Q: How can a nanobody grip a mostly helical surface where oily rings lie among charged side chains?

A: It has to cover the rings while leaving the charges with partners or water. That is the problem at this site on adenosylmethionine decarboxylase from Gammaproteobacteria. All structures and binding changes here are computed, not measured.

Q: The target sequence is: MDDFGYHTIWDITGADARLLKDAPALHDFFLSTLQRSRFTVLDHLTHKFNAGGEGVTGLYLLSESHLSYHTYPESHYISIDIYTCGSNNLSINEGIRGFFGGDVKVKSRTLLRGSNVVVTTEVENETCQ

The starting nanobody is: QVQLVESGGGLVQSGDSLRLSCTASGRPVSSFILGWYRQAPGKRRELVADILGPAFTNYADSVKGRFTISRDNTKDTVYLQMNSLKPEDTAVYYCNAGRLATKEDYWGKGTQVTVSS

Structure prediction before any mutation:
């Protein structure tokens, strides 16, 4: 009956390139954030690219959703998306500035998903700056 | 191998402040989750606070607003500032350094904090 979900994406700029290359630290951040939240992590994959800017891609399979991220150290940029089949897609916001630094710029957008969504709605959410 | 040494414990009165320090040696711990746990007599060890990166912190509900965790990676040291101490805060406080990615887990020997009324 209830197949509503929230697909929120974050674009974070101004992040320290060393953190964006550090696959173990990124894993610890995302896993800690998910474990402190209502999400149950079923499995994960992480890959560090050895070409270009040494970016990292991570994926987390959650019991009702997923989280993914891609880092671009050469651009000081990380993209994060969370798709949830439920109520709370905001738990990651609490940790973003604590881990990536208070000076990063964070932009977010949320899409509503579900078989009964009859009106396309896009809402731009800016958590700071 | 990481060795952790706590300091700063002692006997204080209710309402006082204490600052605990924990210094790591053997390896740099800048990428580790650093934390403070405590164990009162007859109770299980419980998380007080932890920190990952510069300021990604988590606190037990019982200490929020009174305790502050911080770290100085140039000294491989984690701190716990404990304000407005209560008799219920009486425990042995343990320093922990861990990494989820590698399942590494290191503990100090603990420092006693006693808060009298």
């Amino acid at each position: 009956m209830d197949d509503f979900g929230y697909h929120t994406i974050w674009d974070i700029t101004g992040a320290d390139a060393r953190l964006l290359k550090d696959a173990p630290a990124l894993h610890d951040f995302f896993l800690s954030t998910l474990q402190r939240s209502r999400f149950t992590v079923l499995d994960h994959l992480t890959h560090k690219f050895n070409a270009g800017g040494e970016g990292v891609t991570g994926l987390y399979l959650l019991s009702e959703s997923h989280l993914s991220y891609h880092t671009y150290p050469e651009s000081h940029y990380i993209s994060i998306d969370i798709y949830t089949c439920g109520s709370n897609n905001l738990s990651i916001n609490e940790g973003i500035r604590g881990f990536f630094g208070g000076d990063v710029k964070v932009k977010s957008r949320t899409l509503l998903r579900g078989s009964n969504v009859v009106v396309t709605t896009e809402v731009e959410n800016e958590t700071c700056q | 191998q990481v060795q952790l040494v706590e300091s700063g414990g002692g006997l204080v009165q209710s309402g006082d402040s204490l600052r605990l320090s924990c210094t790591a040696s053997g390896r740099p711990v800048s990428s580790f989750i650093l934390g403070w746990y405590r164990q009162a007599p007859g109770k299980r060890r419980e998380l007080v606070a932890d920190i990952l990166g510069p300021a990604f912190t988590n606190y037990a509900d019982s200490v929020k607003g009174r305790f502050t965790i911080s770290r100085d990676n140039t000294k491989d040291t984690v701190y716990l500032q404990m304000n407005s101490l209560k008799p219920e805060d009486t425990a042995v406080y343990y320093c922990n350094a861990g990494r989820l990615a590698t399942k590494e887990d290191y503990w100090g020997k603990g420092t006693q904090v006693t808060v009298s009324s």

Numbering runs sequentially along each chain. The binder's Ala101, in CDR3, touches the target's Pro24 and His27, and its backbone hydrogen-bonds to Asp28. Would binding suffer with Ala101→Thr?

A: Yes, it is predicted to suffer. No reliable pose emerges; threonine's branch may crowd this spot.

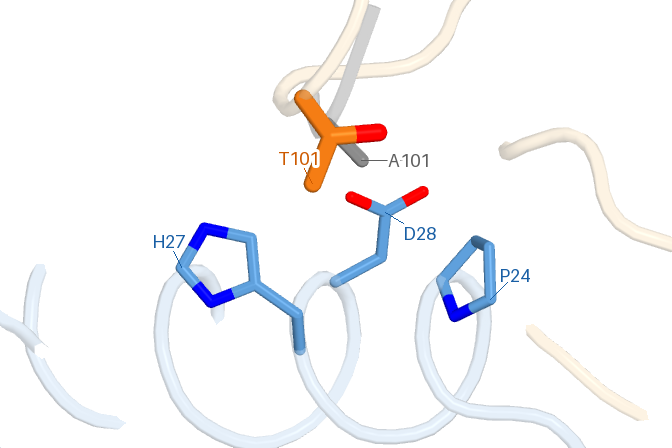
Ala101→Thr near the target's Pro24, His27 and Asp28, with the old side chain gray, the new one orange and target residues blue. These views use one predicted model apiece and draw its polar contacts as dashes; the text counts only contacts that most of the models share.

Q: True or false: Ala101→Asn, at the same spot, would outperform the starting design.

A: False, it is predicted to underperform. Its placement is uncertain, and the amide may also be too bulky.

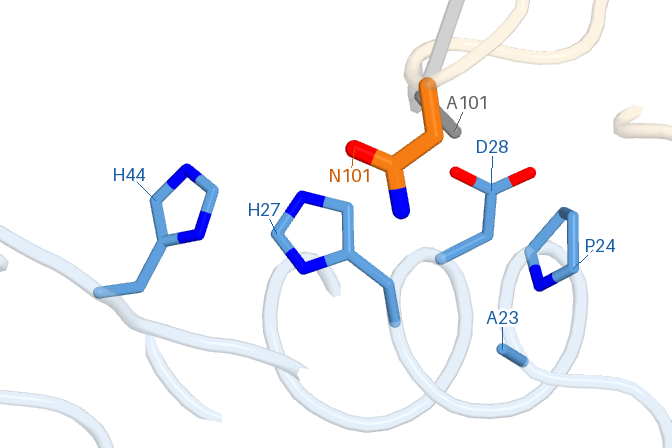
Ala101→Asn near the target's Pro24, His27 and Asp28.

Q: The binder's Leu100 lies against the target's Asp28 and Leu31, with a backbone hydrogen bond to Asp28. True or false: Leu100→Pro would boost affinity.

A: False, predicted affinity drops, with no dependable pose. Proline lacks a backbone NH, so it probably cannot keep that bond.

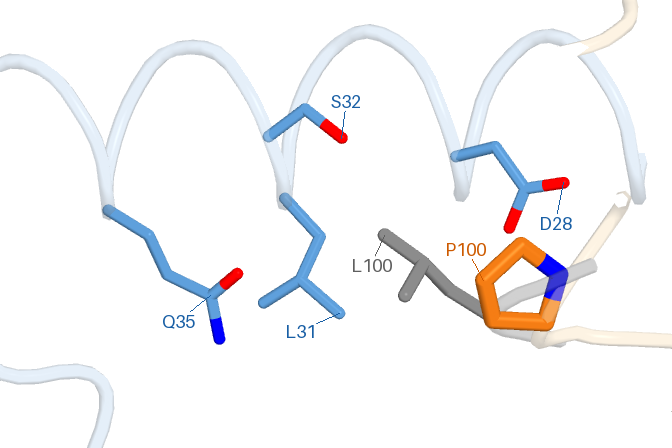
Leu100→Pro near the target's Asp28 and Leu31.

Q: The binder's Asn58, in CDR2, rests on the target's Arg36. Can Asn58→Gln out-bind the starting design?

A: Yes, in the model it can, becoming the best design so far. The contact partner stays the same, though the longer side chain may meet the arginine more comfortably.

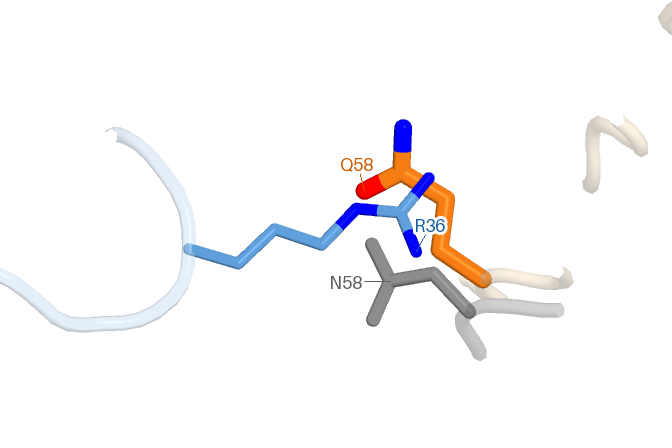
Asn58→Gln beside the target's Arg36.

Q: With Gln58 carried forward, does Leu100→Thr, replacing the leucine over the target's Asp28 and Leu31, leave binding intact or change it?

A: Predicted binding changes greatly for the worse. No trustworthy pose emerges; perhaps this design depends on leucine's nonpolar contact.

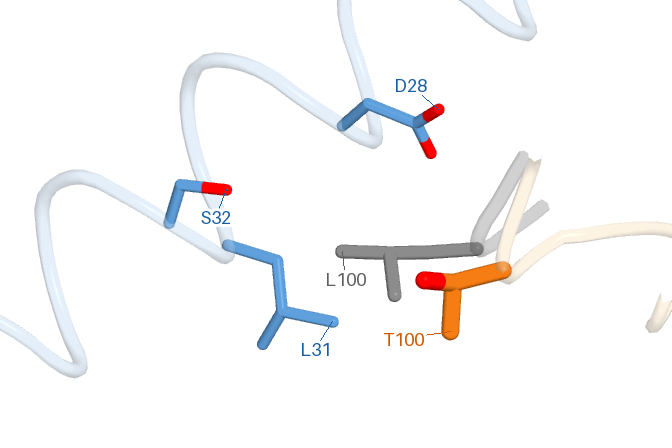
Leu100→Thr, overlaid on the earlier pose, near the target's Asp28, Leu31 and Ser32.

Q: Would binding suffer if Ala101→Thr, by the target's Pro24 and His27, were made alongside Gln58?

A: Yes, severely, in the prediction. The pose is again uncertain, so Gln58 does not appear to help accommodate threonine.

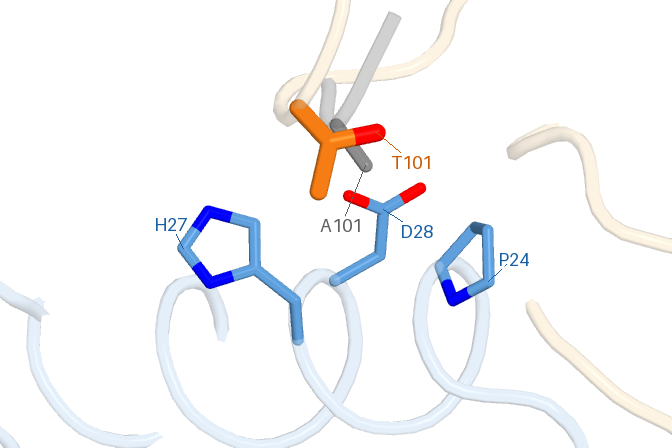
Ala101→Thr near the target's Pro24, His27 and Asp28.

Q: The binder's Leu52, in CDR2, nestles against the target's Asp28, Phe29 and Phe99. True or false: Leu52→Tyr would outperform the best design so far.

A: False, it is expected to do far worse, and cannot be placed reliably. A long, rigid ring probably overfills the space that leucine fits.

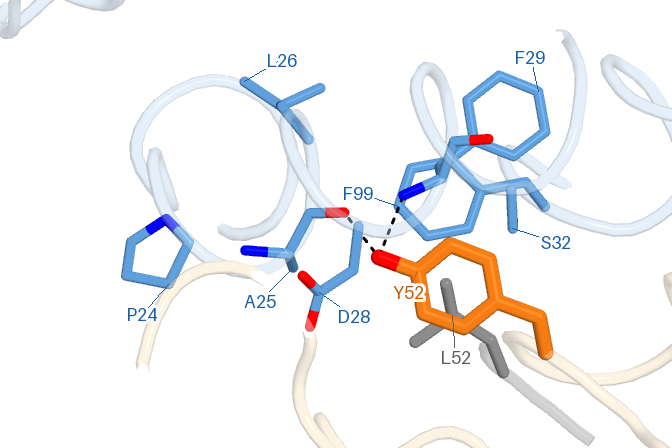
Leu52→Tyr among the target's Asp28, Phe29 and Phe99.

Q: The binder's Phe56 contacts the target's Phe29, Ser32, Thr33, Arg36, Gly95, Gly98 and Phe99, and shares a backbone hydrogen bond with Gly98. True or false: Phe56→Asn would raise affinity.

A: False, computed affinity falls sharply, without a convincing pose. A small polar amide is presumably a poor filler for this groove between helices.

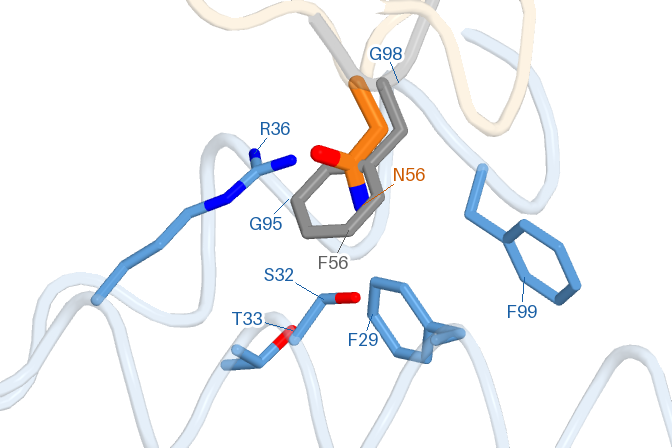
Phe56→Asn, overlaid on the earlier pose, near the target's Phe29, Arg36, Gly98 and Phe99.

Q: Can Ala101→Ser, next to the target's Pro24, His27 and Asp28, out-bind the best design so far?

A: No, it is predicted to fall short. Serine keeps the His27 contact and the backbone bond to Asp28 but loses Pro24. All three replacements are larger and more polar than alanine, and either property could be the cost.

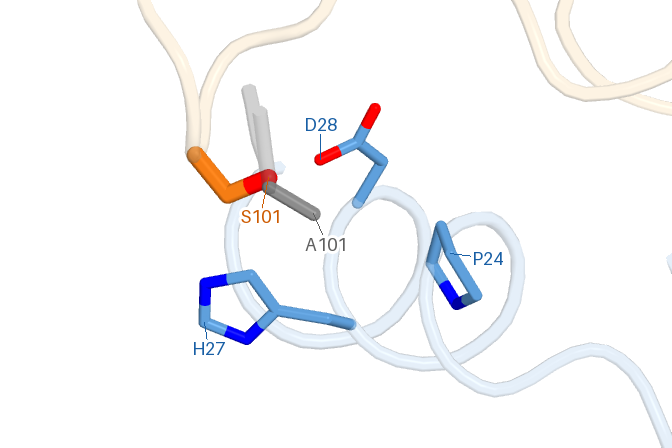
Ala101→Ser near the target's Pro24, His27 and Asp28.

Q: The binder's Asp50 forms a salt bridge with the target's Arg36. Should I expect Asp50→Gln to leave binding intact?

A: Expect a large change for the worse, with no dependable pose. Neutral glutamine cannot balance arginine's charge, which may explain the loss.

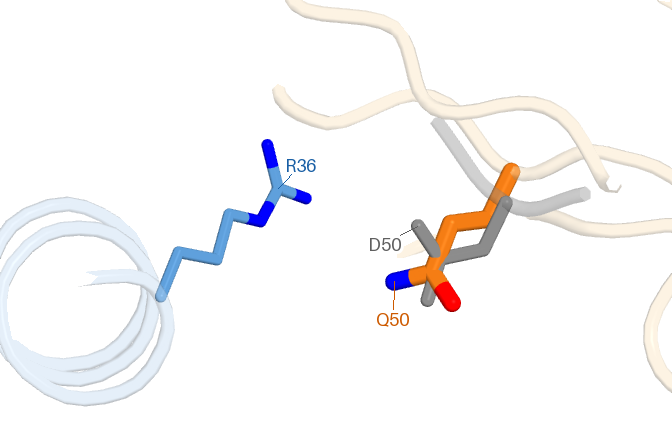
Asp50→Gln near the target's Arg36.

Q: The binder's Ile33, in CDR1, leans on the target's Asp28. Would binding suffer with Ile33→Asn?

A: Yes, predicted binding suffers badly and the pose is uncertain. That contact hardly explains so much; isoleucine may also brace the neighbouring binder loops.

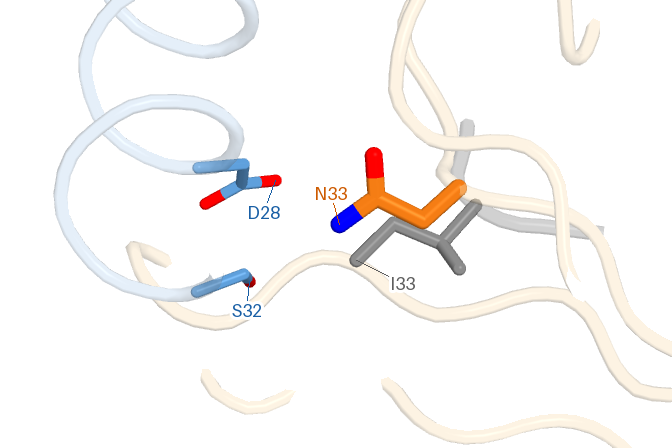
Ile33→Asn near the target's Asp28 and Ser32.

Q: The binder's Gly53 only grazes the target's Phe99. True or false: Gly53→Tyr would outperform the best design so far.

A: False, it is modelled as far weaker, with no reliable placement. The ring may lack room, or the CDR2 turn may need glycine's backbone freedom.

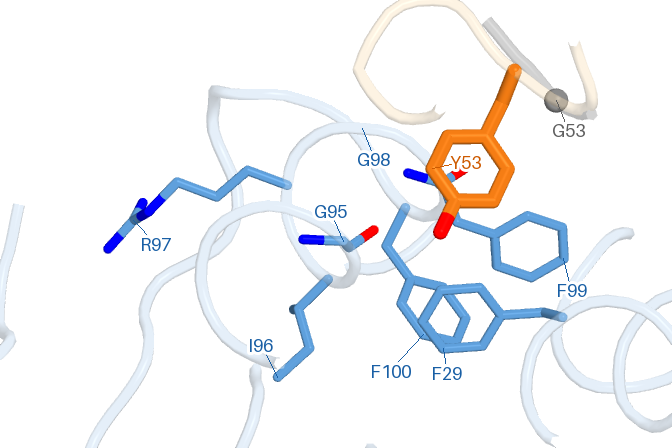
Gly53→Tyr, overlaid on the earlier pose, near the target's Gly98, Phe99 and Phe100.

Q: True or false: Phe56→Ser, replacing the ring beside the target's Phe29 and Phe99, would boost affinity.

A: False, predicted affinity plunges. No pose is convincing, and serine would likely leave most of the groove empty.

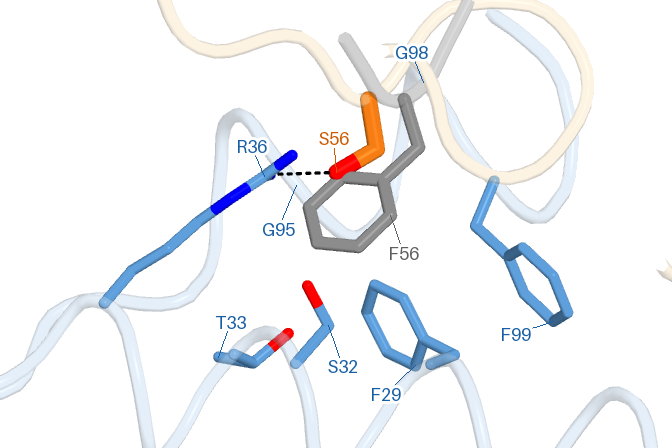
Phe56→Ser near the target's Phe29, Arg36, Gly98 and Phe99.

Q: Can Phe56→Gly, removing that side chain altogether, out-bind the best design so far?

A: No, it falls far short in the prediction, again without a settled pose. Asparagine, serine and glycine could all make the backbone bond, so the missing ring is the likely common cause.

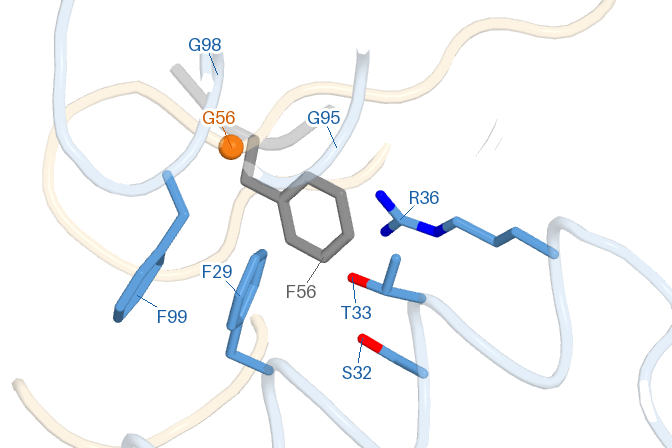
Phe56→Gly near the target's Phe29, Arg36, Gly98 and Phe99.

Q: The binder's Pro54 sits against the target's Phe99. Does Pro54→Val leave binding intact or change it?

A: Predicted binding changes for the better, making this the best design so far. Valine touches the target's Phe99, Phe100 and Gly101 and gains a backbone-to-backbone hydrogen bond with Phe99, probably through the NH that proline lacks. These gains seem to outweigh the binder's Ala55 losing its packing against Gly98.

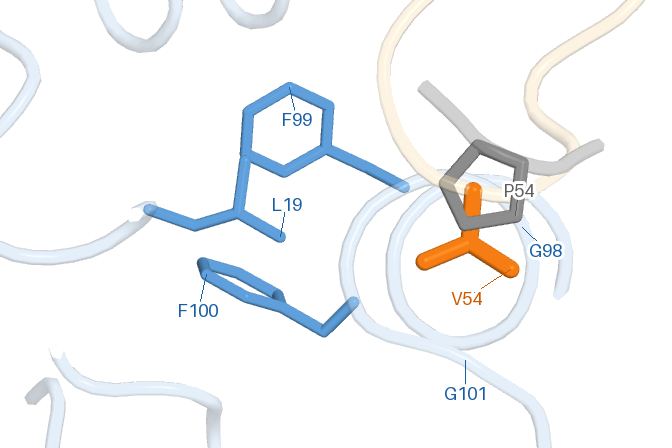
Pro54→Val beside the target's Phe99, Phe100 and Gly101.

Q: With Val54 and Gln58 both in place, would binding suffer from Leu100→Thr, at the contact with the target's Asp28 and Leu31?

A: No, it is predicted to improve, and this mutant becomes the best design so far. Threonine keeps the backbone bond to Asp28, adds a side-chain one, and touches His27 rather than Leu31. The binder's Ala101 gives up its His27 contact and its bond to Asp28.

The same substitution was predicted to do much harm before Val54 arrived. Perhaps a better-anchored CDR2 lets CDR3 trade nonpolar packing for a hydrogen bond, though the contacts do not establish that.

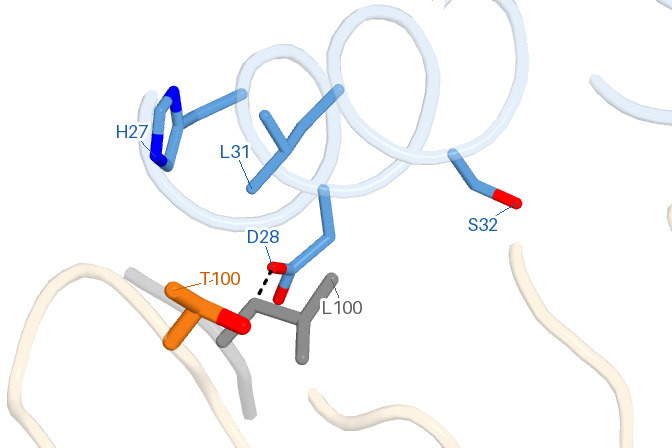
Leu100→Thr near the target's His27, Asp28 and Leu31.

Q: The binder's Thr100 now touches the target's His27 and hydrogen-bonds to Asp28. True or false: Thr100→Asn would outperform the best design so far.

A: False, it is predicted to underperform. Asparagine retains both kinds of bond and packs against Asp28, while the His27 contact passes to the binder's Ala101. Hydrogen bonding alone seems insufficient; threonine's compact shape may fit better.

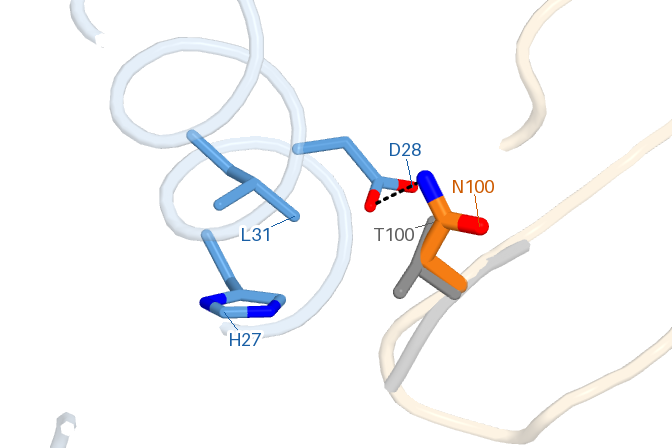
Thr100→Asn near the target's His27, Asp28 and Leu31.

Q: Which design comes out best overall?

A: The one carrying Pro54→Val/Asn58→Gln/Leu100→Thr, predicted to bind far better than the start, with a confidently modelled interface.

Its sequence is: QVQLVESGGGLVQSGDSLRLSCTASGRPVSSFILGWYRQAPGKRRELVADILGVAFTQYADSVKGRFTISRDNTKDTVYLQMNSLKPEDTAVYYCNAGRTATKEDYWGKGTQVTVSS

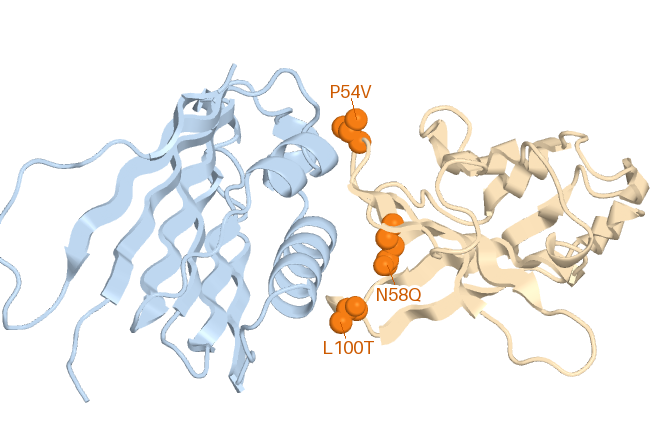
The final complex, with the target pale blue, the binder pale orange and the side chains that differ from the start as orange spheres.

Q: What does this target want from a binder?

A: The predictions favor a CDR2 that covers the target's Phe29 and Phe99, with a large ring at binder position 56, a medium aliphatic side chain at 52 and glycine at 53. Valine at 54 adds packing and joins positions 55 and 56 in bonding backbone to backbone with the target's Gly98 and Phe99.

Near the target's Arg36, they favor glutamine at 58 and aspartate at 50, although the latter's salt bridge is not seen in the final model. Around the target's Pro24, His27 and Asp28, they favor isoleucine at 33, alanine at 101 and, once Val54 is present, threonine at 100.

They argue against shrinking 56, putting tyrosine at 52 or 53, neutralizing 50, making 33 or 101 polar, and placing proline or asparagine at 100.